The binder covers a largely helical surface of an ANTAR domain-containing protein from Micrococcaceae, where the target's N-terminal helix lies beside a long helix from much later in the chain. Alanines, leucines and other aliphatic side chains make up much of this surface, with charged residues scattered along the long helix.

Target sequence: MPAAHAAYLLDLLTGTETVQDSLRKLTQAAAHAISGLAGVEIDCAATLNRDRRPAMISANNRRAATLAALEDGGPMADALGSAGSVVVGTYGGSLAVPVRLDENSSCALTLLGPAGFQFSPEVVTEAHRFAAVASQSLKLAIEVHGIRAAGDNLKAVLEARKSIDVACGVIMAQTRCSYPDAFSKLASASRHRNLHVRSVAEGVLKDLPTTQRGNPGR

The starting design is a 94-residue minibinder with three helices: HRITMEDVEEAYEEFEEAAEELEDAIEDDAPDDEVDAAFLELLMKYEKAGKTILEAARQNPDDDDLTDELDDLFEEANEIFEEHAQMVVDYLNR

All structures and binding effects described here are computed, and none has been measured. Each variant is made from, and compared with, the best design so far, called the incumbent.

## Variant 1: F81L+E82Q

Both substitutions lie in binder helix 3. The starting design has no reliable placement on the target, so F81 and E82 have no assignable partners. The pair is computed to be unfavorable, and the start remains the incumbent. The variant's placement is also uncertain, so contacts cannot explain the result.

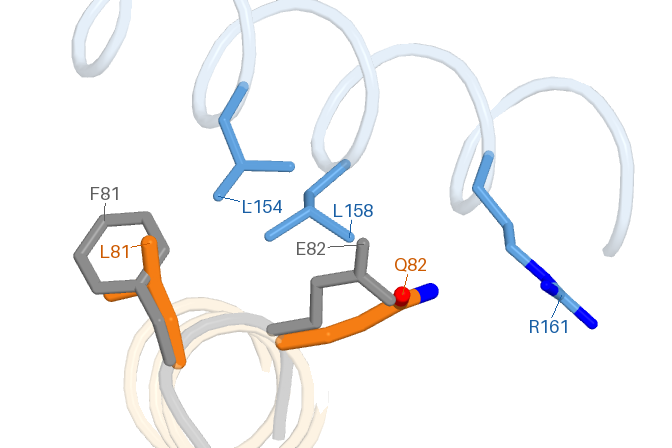
F81L+E82Q near target L154, L158 and R161, with the old binder laid onto the new pose, old side chains gray, new ones orange and target residues blue. In every panel, a dashed line is a polar contact in that particular model; the description keeps to bonds found in a majority of the models.

## Variant 2: T67L+D68E

T67 and D68 sit early in binder helix 3, again without dependable contacts. This pair is computed to be favorable and becomes the incumbent. The binder now takes a defined position, with its L67 against target L154 and L158 and its E68 in a salt bridge with target K162. A hydrophobic anchor and a longer-reaching acid could both help, and their contributions are not separated.

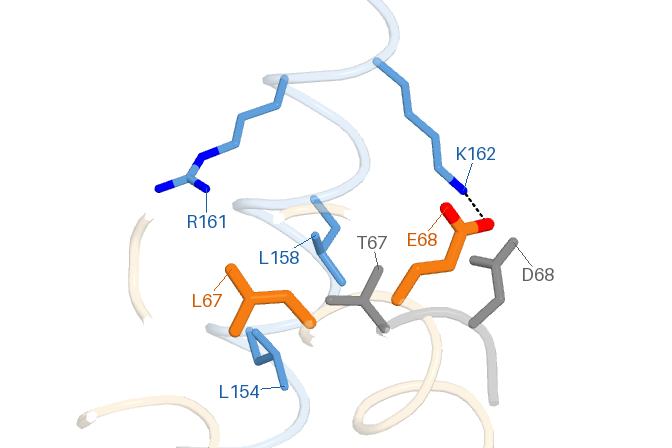
T67L+D68E with target L154, L158, R161 and K162.

## Variant 3: F39I+L67D

F39, in binder helix 2, rests on target L9 and L10, while binder L67 meets target L154 and L158. Replacing both is computed to be strongly unfavorable, and the incumbent stays. The model can no longer place the binder reliably. Aspartate would put a charge against two leucines, and isoleucine may not fill the ring's space; either could be responsible.

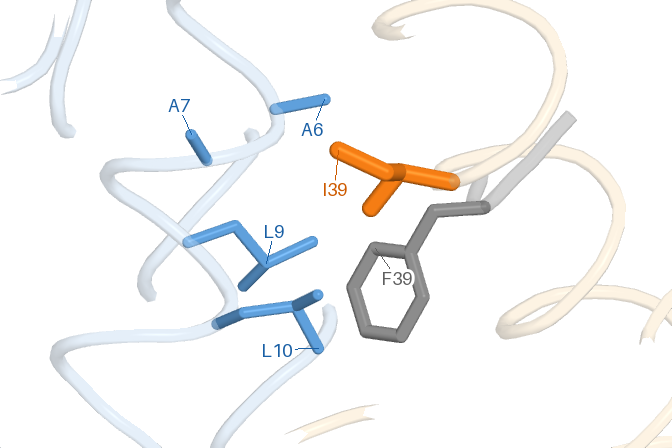
F39I with target A6, A7, L9 and L10.

## Variant 4: K51Y

From binder helix 2, K51 forms a salt bridge with target E143 and lies against target I147. Tyrosine here is computed to be strongly unfavorable and is not kept. The complex loses its well-defined arrangement. Tyrosine cannot supply the charge pairing, and its rigid ring may fit poorly where a flexible lysine lay.

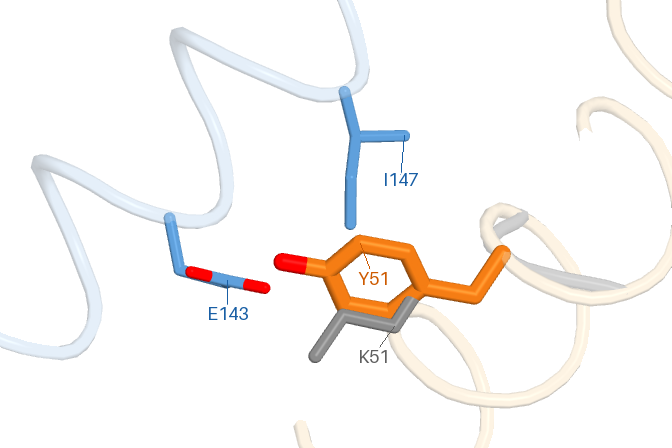
K51Y with target E143 and I147.

## Variant 5: D36L

D36, early in binder helix 2, contacts target A6. The substitution is computed to be favorable, so L36 joins L67 and E68 in the incumbent. The leucine spreads across target A3, A6 and A7, although binder L43 loses contact with target L140. An alanine patch offers a carboxylate little, and a nonpolar side chain probably covers it at a lower desolvation cost.

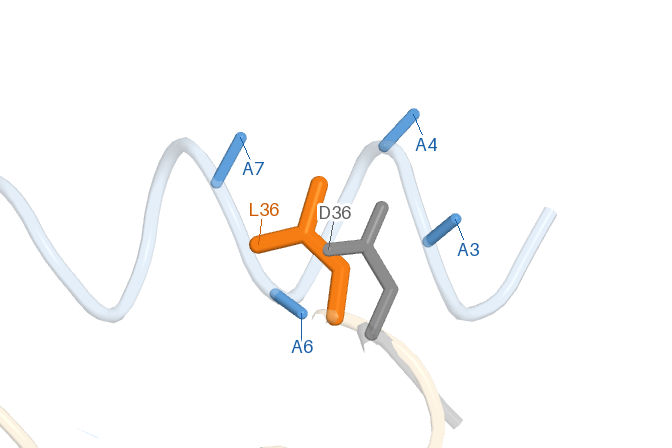
D36L with target A3, A4, A6 and A7.

## Variant 6: F74Y

F74, in binder helix 3, lies over target I147 and G151. Adding a hydroxyl is computed to be strongly unfavorable, and phenylalanine stays. The tyrosine still meets G151 and makes hydrogen bonds to the target backbone at I147 and R148. Helical backbone groups generally have partners already, so these bonds may not repay the cost of burying the hydroxyl.

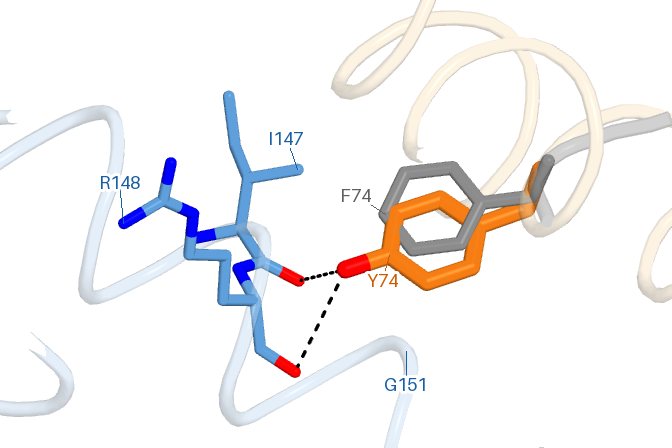
F74Y with target I147, R148 and G151.

## Variant 7: P61T+F74Y

P61, in the binder loop before helix 3, hydrogen-bonds through its backbone to target R161, and binder F74 covers target I147 and G151. Together the substitutions are computed to be strongly unfavorable, and neither is kept. T61 preserves the backbone bond, Y74 touches both of the phenylalanine's partners and again bonds to the target backbone, and binder L43 regains target L140. Given its effect alone, F74Y is probably enough to explain the loss.

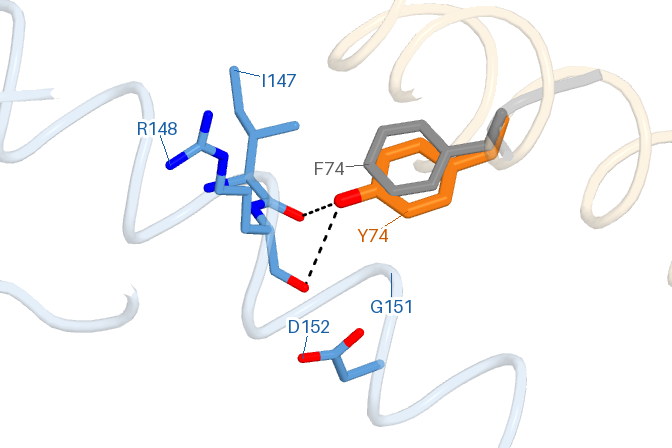
F74Y with target I147, R148, G151 and D152.

## Variant 8: F81Y

In the incumbent, F81 of helix 3 only grazes target L13 and R148. The change is computed to be about neutral, so F81 remains. Tyrosine makes fuller contact with R148 to no evident benefit. This position seems to accommodate a hydroxyl more easily than binder position 74.

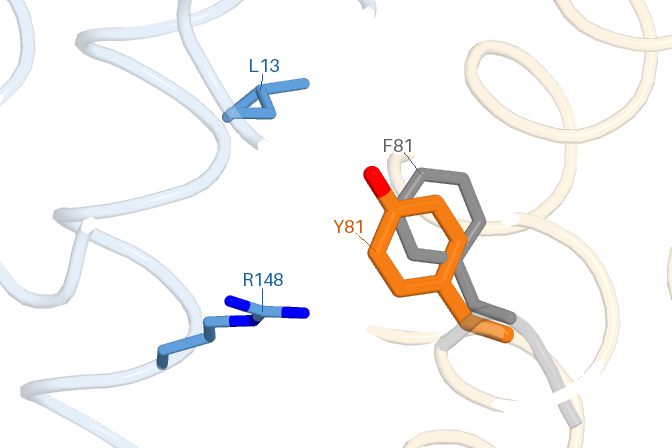
F81Y with target L13 and R148.

## Variant 9: E14R

E14 is in binder helix 1 and has no persistent contact with the target. Reversing its charge is computed to be essentially neutral, leaving the incumbent in place. Arginine finds no steady partner either, as expected for a position away from the interface.

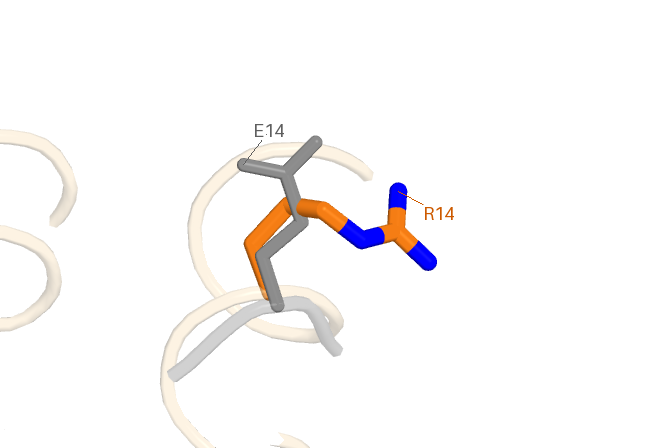
E14R, with no target residue close enough to draw.

## Variant 10: L40D

L40, in binder helix 2, makes only glancing contact with target P2, A6 and L9. Aspartate is computed to be strongly unfavorable and is dropped. It holds no steady contact itself, while binder L36 loses target A7 and binder L43 loses target L13. A charge beside this nonpolar patch probably unsettles the packing of the neighboring helical turns.

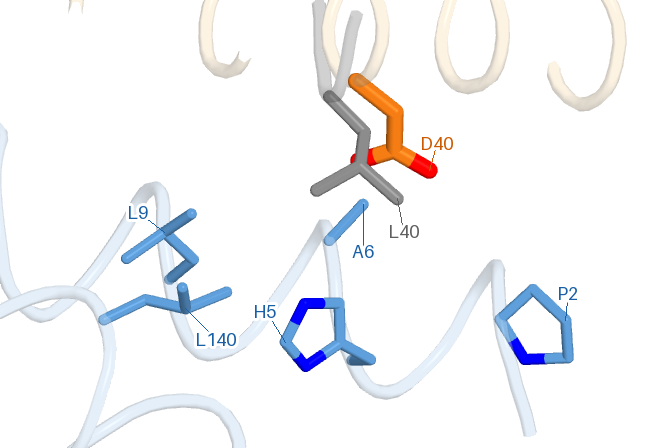
L40D with target P2, H5, A6, L9 and L140.

## Variant 11: E47L

E47, in binder helix 2, lies against target E143 and I147, bringing two negative charges close together. Leucine is computed to be strongly favorable and enters the incumbent. It sits on target E143 and V144. Binder L43 and M44 both gain contact with target L140, and binder Y46 gains target I147 as binder K51 loses it. Relieving the repulsion while adding nonpolar surface likely lets this stretch of helix settle more snugly.

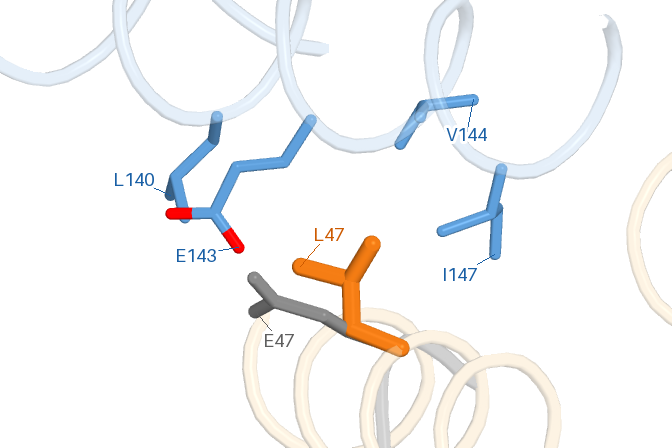
E47L with target L140, E143, V144 and I147.

## Variant 12: D62G

The binder's loop residue D62 just brushes target R161. With glycine there, the effect is computed to be about neutral, and D62 is retained. The contact remains marginal, suggesting that the aspartate contributes little despite the nearby positive charge.

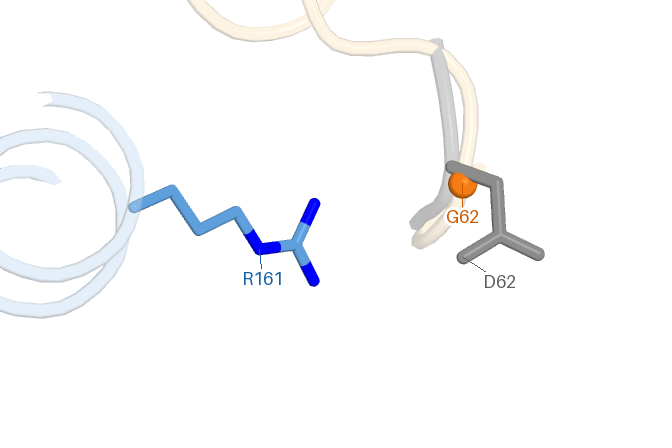
D62G with target R161.

## Variant 13: L43F+L54V

Both leucines belong to binder helix 2: L43 nestles among target L9, L13 and L140, and L54 meets target I147 and A150. The combination is computed to be strongly unfavorable, so both stay. F43 keeps the leucine's partners and adds target V144, whereas V54 reaches only A150. Binder L40 also loses target M1, and binder Y46 loses target I147. The larger ring may wedge the surfaces apart, the shorter valine may leave a gap, or both.

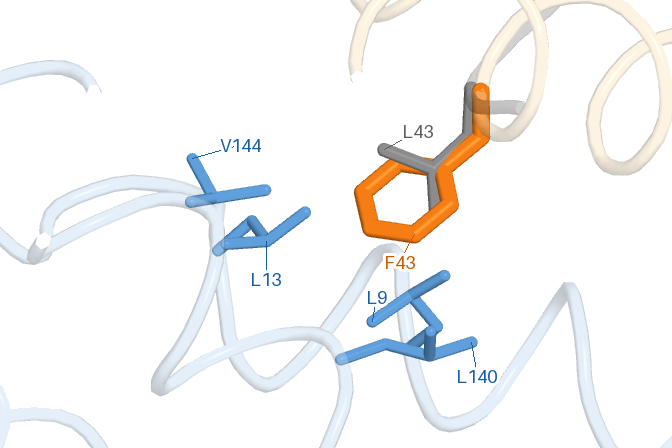
L43F with target L9, L13, L140 and V144.

## Variant 14: F81W

Binder F81 now rests against target L13. Enlarging it to tryptophan is computed to be roughly neutral, and the incumbent is unchanged. The indole touches the same leucine and gains no other partner, so its extra surface apparently goes unused.

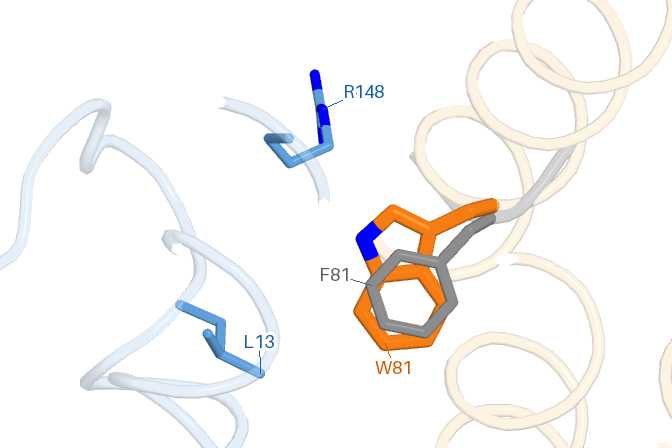
F81W with target L13 and R148.

## Variant 15: L40I+E75Y

Binder L40 now contacts target M1, and E75 in binder helix 3 forms a salt bridge with target K155. The net effect is computed to be about neutral, and neither substitution is carried forward. I40 touches target M1 and A6, while Y75 has no lasting partner. Binder K51 regains target I147 and binder M44 loses target L140. Both substitutions may be mild, or a gain may offset a loss.

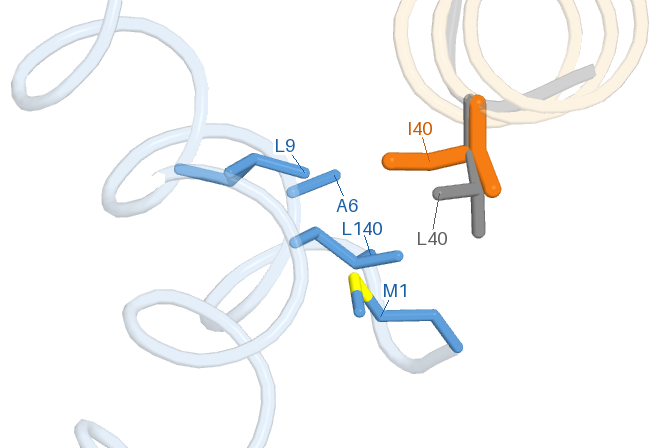
L40I with target M1, A6, L9 and L140.

## Variant 16: P61D

Binder P61 reaches target R161 through a backbone hydrogen bond from the loop. Aspartate here is computed to be essentially neutral, and proline stays. The bond persists, as it did with threonine, which fits an interaction that depends little on the side chain.

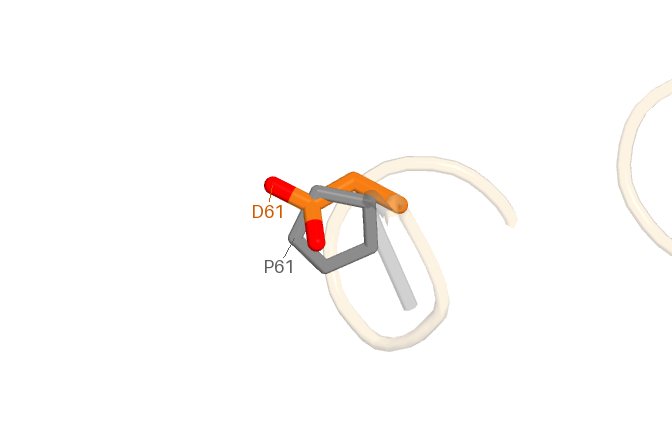
P61D, with no target residue close enough to draw.

## The resulting design

The best design is variant 11, which carries D36L+E47L+T67L+D68E. Relative to the start it is computed to be strongly favorable, and its interface is predicted with confidence.

Final sequence: HRITMEDVEEAYEEFEEAAEELEDAIEDDAPDDEVLAAFLELLMKYLKAGKTILEAARQNPDDDDLLEELDDLFEEANEIFEEHAQMVVDYLNR

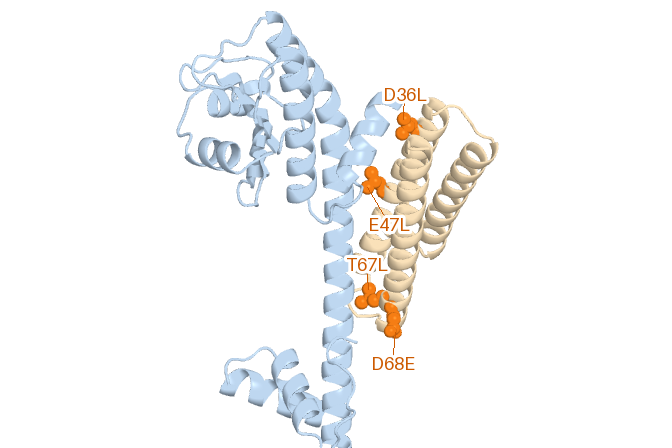
The whole final complex, with the target pale blue, the binder pale orange and the side chains that differ from the start as orange spheres.

The predictions favor a binder that lays a nonpolar stripe across both target helices. On binder helix 2, that means leucine at 36 over the target's N-terminal alanines and leucine at 47 against target E143 and V144, with leucine or perhaps isoleucine at 40. On helix 3, it means phenylalanine at 74 over target I147 and G151. Binder F39, L43, L54 and L67 extend this packing and look worth keeping, although each was changed only as part of a pair.

Around the stripe, the modelled charges are mostly complementary. Binder K51 pairs with target E143, and binder D64, E68 and E82 pair with target R161, K162 and R148, respectively. Binder D71 and E75 both meet target K155, though E75 may be dispensable. Binder positions 14, 61 and 62 tolerate the single substitutions tried, and 81 accepts other aromatic rings without gain.

The predictions argue against acids at binder positions 36, 40 and 47, and probably 67, and against tyrosine at 51 or 74. They also disfavor enlarging 43 while shortening 54. They favor well-fitted nonpolar side chains on the nonpolar surface, with charges placed where the target offers an opposite one.